A tryptophan at the end of a helix is the most distinctive residue of this site, which spreads over several helices and the loops beside them. The target is a DUF4332 domain-containing protein from unclassified Chloroflexota, and the sequence used here may be just one domain of it.

Target sequence: MEIVLELVKLSDLARLPGVMGIRARLYYAAGIDSVEKMAGSEPQALLRLTADFVGWTGFEGIPPLPKEVSSTIANARKLPKVVEW

The binder is an antibody Fv, made of the variable domains of a heavy chain (HC) and a light chain (LC).

Starting design: VH: DVQLQESGPSLVKPSQTLSLTCSVTGDPSTIHSLSWIRKFPGNRLEYMGYVYDDLLTVYNPSLKSRISITRDTSKNQYYLDLNSVTTEDTATYYCANGFRNYWGQGTLVTVSA VL: DIVLTQSPATLSVTPGNSVSLSCRASQSVLYFLHWYQQKSHESPRLLIKAASKRESGIPSRFSGSGSGTDFTLSINSVETEDFGMYFCQQVRALPRTFGGGTKLEIK

Predicted starting complex, target first:
């Protein structure tokens, strides 16, 4: 049950351009686990959240950049809701 | 640079609401996230939830109908409310900066008739 | 929830000897696993993040290894200040969960 829900949420996030694999897992683990939550995010707050989360987990990849964050939020606001099972 | 301190009652009766405050001092402007964690008798730790600015509040599903984590930025304080407590909620409660290694000292709350 | 099982529950060691502490996850957490130390009457202290990355100020005798479901915290040449509780925590999935802990005590 938990594994199936996780996969559904990661797949939902992966509908966003540039949000696949590691990026989807990053947002999901930080608590942004749906396109709806992404769409409601304030860009500076999301930027801070992801930078803080990368630092906490020891993930040494580059956290999302400012333009990437703004673009991802804008794309999330354009996507239609997907009915989840 | 940053200090966290829990405060609140040490004794709460069953069915009441447990309410705790986490006060942030030192450099509170750098704190965007606050987590609550509790340690039961027998050394079991439970992550209760956290808040990140106005962006996100995340609760442990096992507590979701009973828990509230809020903040007052003007006072540099964060709050934990846990409703309808039982003796099984007896624990040491910690606040911690959710994505950094700053923890309060912890406060023991006993739930007893 | 992802369950973390730590073993052994108690580990007795003579100072100067080396030990390894185990943490096993019920499903893969990739490398998203932290190790904490908690001494009596103190708050937890982060030792290792991301399975193997030692925190600033933590002695080099502490090291972490593993990925996926099997993780190890190693302490080379245990010192008297190392006795206490050790917990692992996964941060891959919500809710974040802790292991049951290993007590490291003097033999």
């Amino acid at each position: 049950m938990e594994i199936v829900l996780e996969l559904v949420k990661l797949s939902d996030l992966a509908r966003l351009p540039g949000v696949m694999g590691i990026r989807a897992r990053l947002y999901y683990a930080a608590g942004i686990d749906s396109v709806e939550k992404m769409a409601g995010s304030e860009p500076q707050a999301l930027l801070r959240l992801t930078a803080d989360f990368v630092g906490w987990t020891g993930f040494e990849g580059i956290p999302p950049l400012p333009k990437e964050v703004s673009s991802t939020i804008a794309n999330a606001r354009k996507l239609p809701k997907v009915v989840e099972w | 640079d940053v200090q966290l301190q829990e405060s609140g009652p040490s004794l709460v009766k069953p069915s009441q609401t447990l309410s705790l405050t986490c006060s942030v001092t030192g450099d509170p402007s750098t704190i965007h996230s606050l987590s609550w964690i509790r340690k039961f008798p027998g050394n079991r730790l439970e992550y209760m939830g956290y808040v990140y600015d106005d962006l996100l509040t995340v609760y442990n599903p096992s507590l979701k109908s009973r828990i509230s984590i809020t903040r007052d930025t003007s006072k540099n304080q964060y709050y934990l409310d846990l409703n309808s407590v039982t003796t099984e909620d007896t624990a040491t409660y910690y606040c911690a900066n959710g994505f950094r290694n700053y923890w309060g000292q912890g406060t023991l709350v006993t739930v007893s008739a | 929830d992802i369950v973390l099982t730590q073993s052994p529950a108690t580990l007795s060691v003579t100072p100067g000897n080396s030990v390894s502490l185990s943490c096993r996850a019920s499903q893969s957490v990739l490398y998203f696993l932290h190790w904490y130390q908690q001494k009596s009457h103190e708050s937890p202290r982060l030792l290792i993040k991301a399975a193997s990355k030692r925190e600033s100020g933590i002695p080099s005798r502490f090291s972490g290894s593993g990925s996926g479901t099997d993780f190890t915290l190693s302490i080379n040449s245990v010192e008297t200040e190392d006795f206490g509780m050790y917990f692992c925590q996964q941060v891959r999935a919500l809710p974040r969960t802790f292991g049951g802990g290993t007590k490291l005590e003097i033999k």

All the structures and binding outcomes that follow come from computation, and none has been measured. Residues are numbered sequentially along each chain, without a standard antibody scheme. Binder residues carry HC or LC, and those without a prefix belong to the target. Each mutant is compared with the working design, the best one so far, which at first is the starting design.

## Leucine at HC 98

What happens when HC G98→L gives a glycine in CDR-H3 a side chain? The mutant is superior by the score and becomes the working design.

The glycine only grazes the target's W56. Leucine packs against that tryptophan and also makes a backbone hydrogen bond to it. Nearby, LC R96 gains contact with F53, while HC F99 loses L49 and LC Q27 loses I3. The likely benefit is that a nonpolar side chain now covers part of the large indole ring, which glycine cannot do.

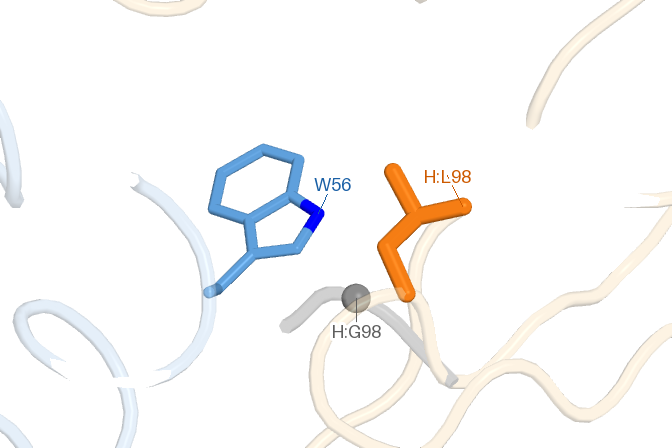
HC G98→L beside target W56, with the old side chain in gray, the new one in orange and the target's residues in blue. Each close-up shows one of several predicted models, with close polar atoms joined by dashes; the text counts only contacts that most of the models share.

## Tryptophan at HC 52

How does HC Y52→W, one aromatic for another in CDR-H2, fare? By the score it is far inferior, and the tyrosine stays.

HC Y52 packs against R48, L49 and D52, and it hydrogen bonds to D52 and to the backbone of R48 and L49. Tryptophan still lies against R48 and L49 and reaches A45, but it makes none of those bonds and leaves D52. Tyrosine's hydroxyl can both donate and accept hydrogen bonds, and a larger ring with a differently placed donor apparently cannot stand in for it.

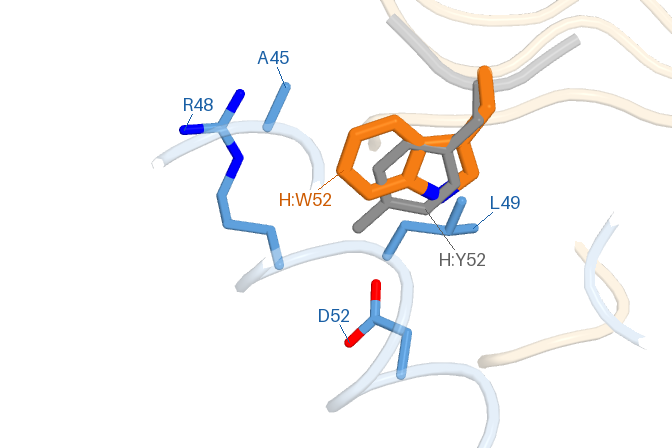
HC Y52→W with target A45, R48, L49 and D52.

## Methionine at HC 52

And what of a flexible side chain in the same place, HC Y52→M? This mutant is inferior by the score, though less severely, and is set aside.

Methionine keeps the packing on R48 and L49 but loses the hydrogen bonds and the contact with D52. New packing by HC D53, HC L55 and HC F99 does not make up the difference. Since two quite different shapes lose the same bonds, the polar contacts probably matter in their own right.

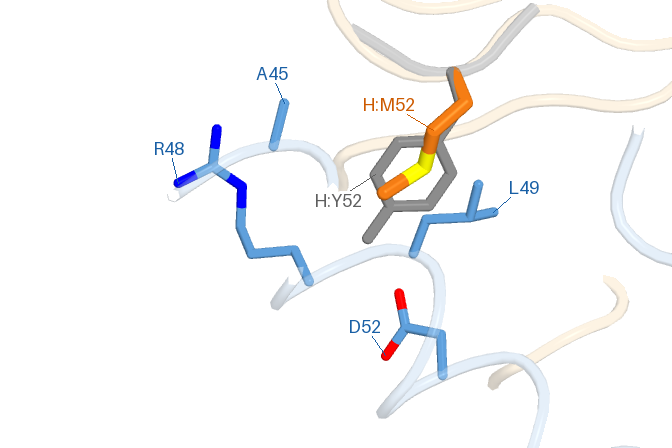
HC Y52→M with target A45, R48, L49 and D52.

## Valine at HC 98

What does HC L98→V do to the recently added leucine? The score is essentially unchanged, so leucine remains in the working design.

Valine still packs on W56, although the backbone hydrogen bond disappears. This suggests that the earlier gain over glycine comes mainly from nonpolar contact with the tryptophan, which either side chain can supply.

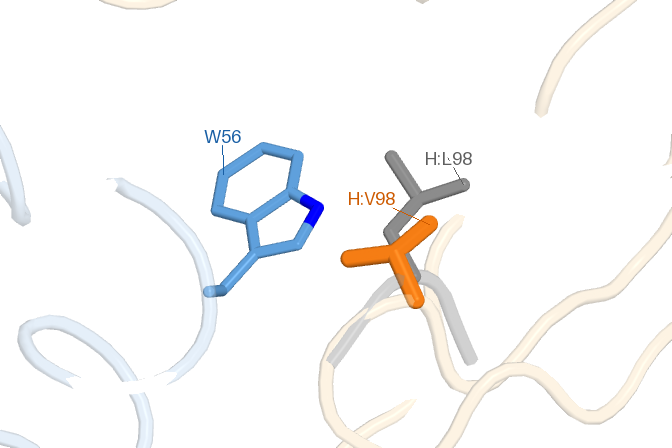
HC L98→V beside target W56.

## Glutamate at HC 53

What follows from lengthening a CDR-H2 acid by one carbon, with HC D53→E? The two designs are about level by the score, and aspartate is kept.

Both acids form a salt bridge with R48. Arginine is long and flexible, so it can plausibly meet a carboxylate at either distance. Because both versions are charged, this comparison does not tell us how much the bridge itself is worth.

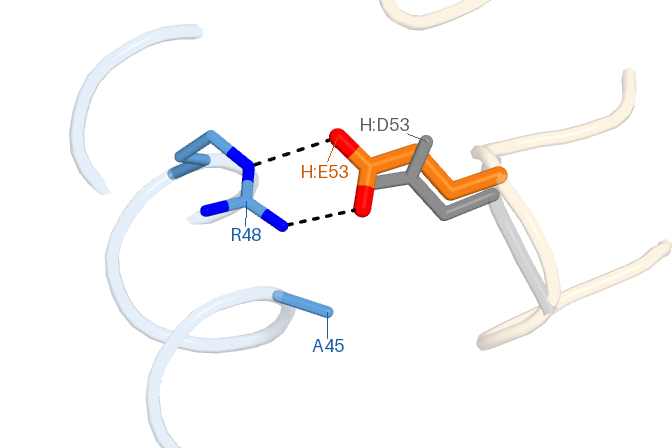
HC D53→E with target A45 and R48.

## Glutamine at LC 96

How does LC R96→Q, which removes a charge from CDR-L3, compare? It makes no real difference to the score and is not carried forward.

The arginine hydrogen bonds to the backbone of A29 and packs on F53 and W56. Glutamine retains only the W56 contact. The charge and the other two contacts therefore seem to add little overall.

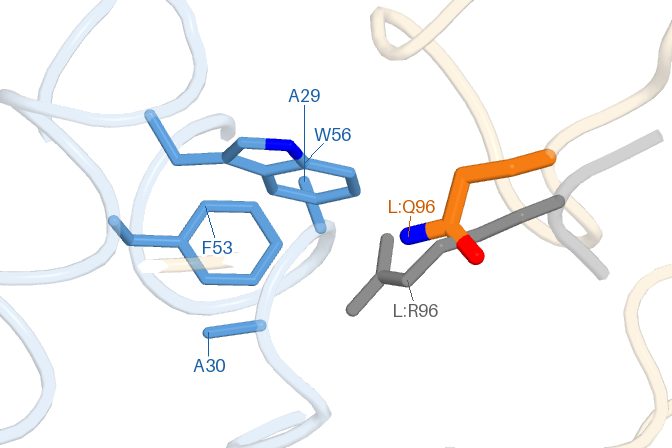
LC R96→Q with target A29, A30, F53 and W56.

## Arginine at LC 32

What comes of LC F32→R, which puts a charged chain in place of a CDR-L1 ring? The mutant roughly ties with the working design, which keeps its phenylalanine.

Arginine packs on T57 and F59 as the ring does, and adds a salt bridge with E60, while LC H34 loses its packing on T57. A salt bridge must repay the cost of taking two charged groups partly out of water, which may be why this one brings no net gain.

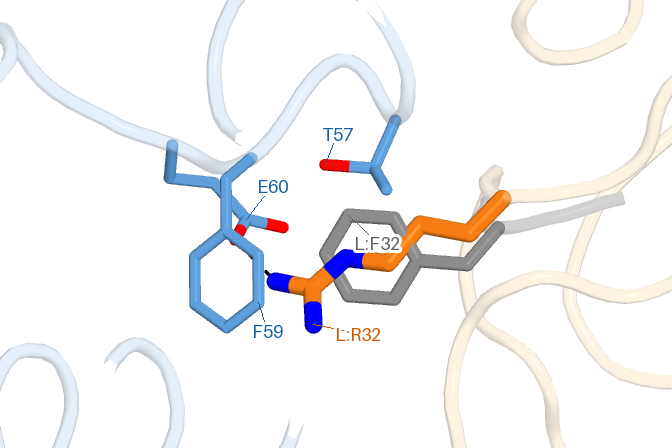
LC F32→R with target T57, F59 and E60.

## Threonine at LC 96

Where does the much shorter side chain of LC R96→T leave the design? It stands about where it did by the score, so arginine stays.

Like glutamine, threonine gives up A29 and F53 but holds on to W56. Elsewhere, LC K49 gains packing on W56, HC L98 loses its backbone hydrogen bond, and LC D1 loses both a hydrogen bond to E2 and an unfavorable closeness to its negative charge. Position LC 96 looks tolerant, at least among side chains that still touch the tryptophan.

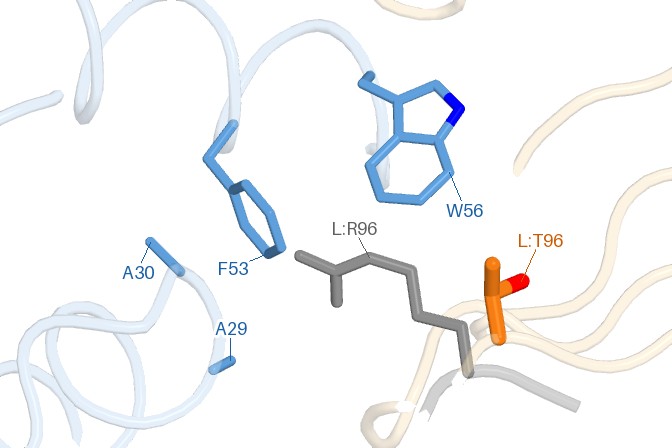
LC R96→T with target A29, A30, F53 and W56.

## Arginine at HC 52

What is the effect of a positive charge in CDR-H2, through HC Y52→R? The result is far inferior by the score, and the mutation is dropped.

The prediction gives no reliable placement for the arginine, so there are no new contacts to weigh against tyrosine's. It could in principle pair with the target's D52, but it would also sit near the positive R48. The safer inference, shared with tryptophan and methionine, is that this spot favors tyrosine's combination of ring and hydroxyl.

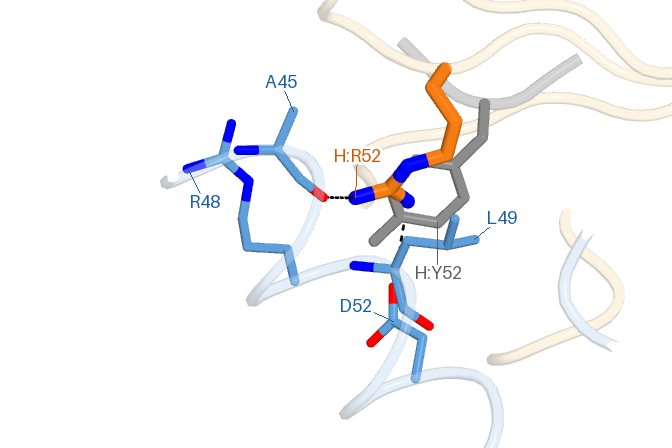
HC Y52→R with target A45, R48, L49 and D52.

## Tryptophan at LC 92

What happens when LC R92→W exchanges a CDR-L3 charge for a large ring? This mutant is superior by the score and takes over as the working design, with HC L98 still in place.

The arginine forms a salt bridge with E6, but also lies close to the like charge of R25. Tryptophan gives up the bridge, packs on R25 and makes a backbone hydrogen bond to it. Elsewhere, HC H32 gains a hydrogen bond to R48, HC F99 regains L49 and LC F32 reaches I22, while LC R96 loses F53. Aromatic rings pair well with arginine, so turning a repulsion into a packing contact probably outweighs the lost bridge.

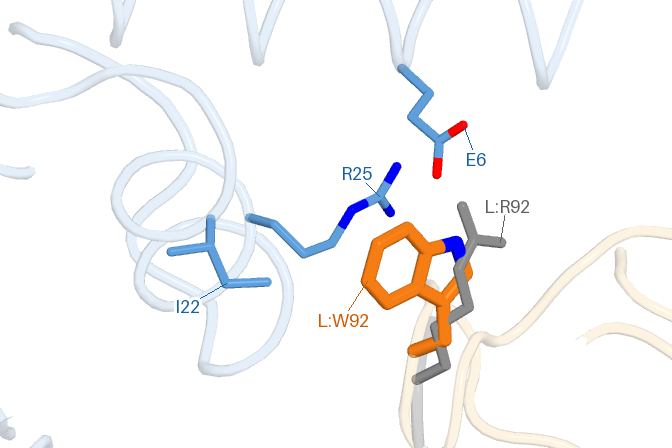
LC R92→W with target E6, I22 and R25.

## Tyrosine at HC 58

How does the design respond to HC V58→Y in CDR-H2? The score marks it as inferior, and valine is retained.

Valine just brushes A30 and G31, and tyrosine finds no lasting contact at all. The hydrogen bond from HC H32 to R48 is lost, as is the packing of LC F32 on I22 and LC L94 on Y28. The ring may nudge the binder out of position, though the contacts do not show how. Enlarging a residue that hardly touches the target does not guarantee new packing.

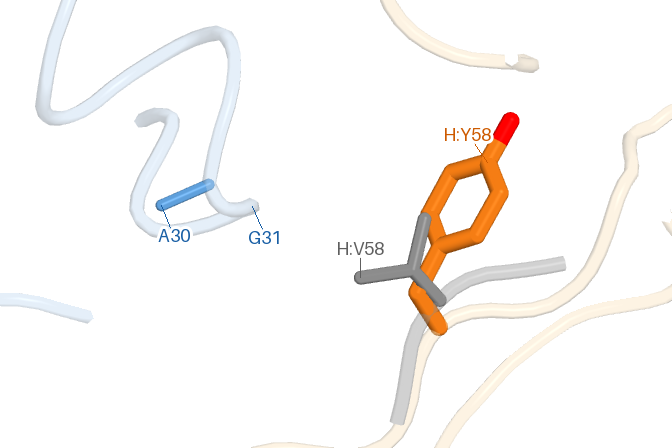
HC V58→Y with target A30 and G31.

## Valine at HC 55

What does HC L55→V, a step down in size within CDR-H2, bring? It comes out inferior by the score, so leucine stays.

Leucine spans S41, A45, L46 and L49, a mostly nonpolar patch, whereas valine reaches only A45. HC D53 and HC V58 pick up packing, but LC Y31, LC F32 and LC L94 each lose some. The swap that is neutral at HC 98 is costly here, probably because this patch needs leucine's reach.

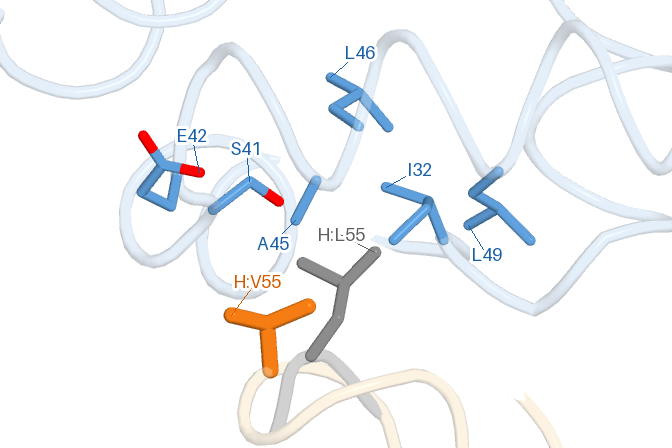
HC L55→V with target I32, S41, E42, A45, L46 and L49.

## Lysine at LC 31

What changes with LC Y31→K in CDR-L1? By the score, very little does, and the working design keeps tyrosine.

The tyrosine packs on F59 and E60 and hydrogen bonds to the backbone of E60. Lysine makes no persistent contact, even with that acid nearby. The contacts do not explain why this loss costs so little, but this part of the loop appears to contribute less than it seems to.

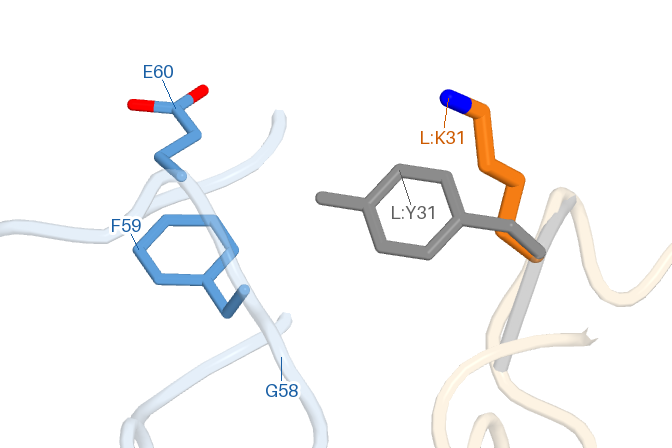
LC Y31→K with target G58, F59 and E60.

## Tyrosine at LC 34

How does LC H34→Y, at the end of CDR-L1, turn out? The mutant is inferior by the score and is not adopted.

Histidine hydrogen bonds to the backbone of W56 and packs on W56 and T57. Tyrosine keeps the W56 contacts and trades packing on T57 for a hydrogen bond to its backbone. However, LC Y31 lets go of E60, and HC H32 loses its bond to R48. The longer side chain may shift the target enough that one extra hydrogen bond cannot compensate.

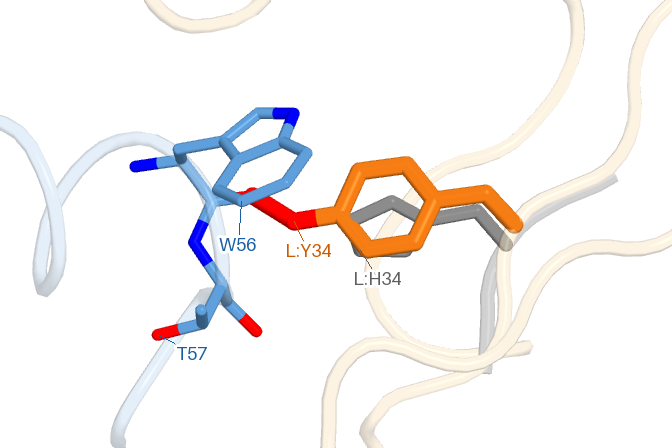
LC H34→Y with target W56 and T57.

## Phenylalanine at LC 91

What results from LC V91→F, a larger nonpolar residue in CDR-L3? It is inferior to the working design by the score, and valine remains.

Valine packs on W56 and T57. Phenylalanine keeps T57 but exchanges W56 for F53. Contacts appear elsewhere, including a hydrogen bond from LC Q27 to E6, yet LC Y31 loses its packing on F59 and E60, and HC H32 its bond to R48. The ring seems too bulky for valine's place beside the tryptophan.

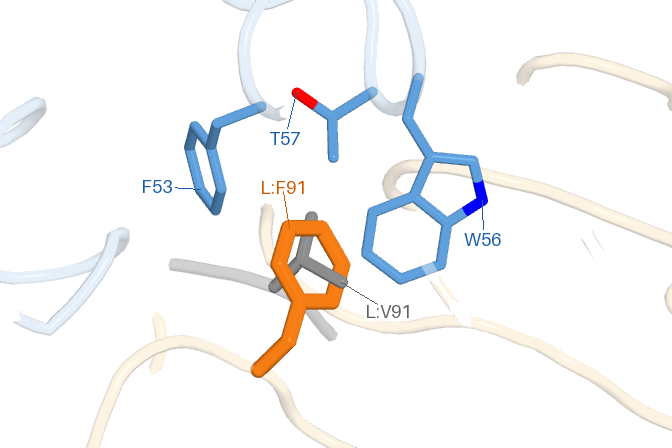
LC V91→F with target F53, W56 and T57.

## The resulting design

The best design overall carries HC G98→L + LC R92→W. It is far superior to the starting design by the score, and its predicted interface is of moderate confidence.

Final design: VH: DVQLQESGPSLVKPSQTLSLTCSVTGDPSTIHSLSWIRKFPGNRLEYMGYVYDDLLTVYNPSLKSRISITRDTSKNQYYLDLNSVTTEDTATYYCANLFRNYWGQGTLVTVSA VL: DIVLTQSPATLSVTPGNSVSLSCRASQSVLYFLHWYQQKSHESPRLLIKAASKRESGIPSRFSGSGSGTDFTLSINSVETEDFGMYFCQQVWALPRTFGGGTKLEIK

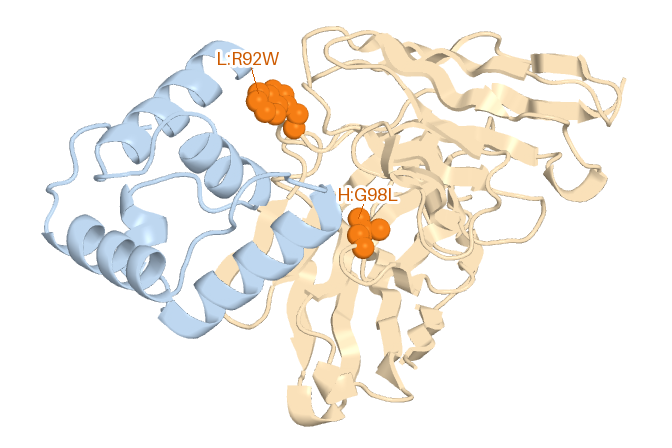
The whole final complex, with the target in pale blue, the binder in pale orange and the side chains that differ from the start as orange spheres.

## What this target wants from a binder

The predictions favor close packing around W56. That means leucine or valine at HC 98, with the compact LC V91 and LC H34 alongside. HC F99 also covers this tryptophan, although it is never varied. Facing R25, they favor tryptophan at LC 92 over a positive charge.

On the helix carrying R48, L49 and D52, they favor tyrosine at HC 52 for its packing and hydrogen bonds, and leucine at HC 55 to span the neighboring nonpolar patch. Either acid serves at HC 53, and LC 31, LC 32 and LC 96 tolerate the substitutions tried.

The changes to avoid, by these predictions, are replacing HC Y52, shortening HC L55, and putting larger aromatic side chains at HC 58, LC 34 or LC 91. An added salt bridge or hydrogen bond is not enough on its own to make a design better.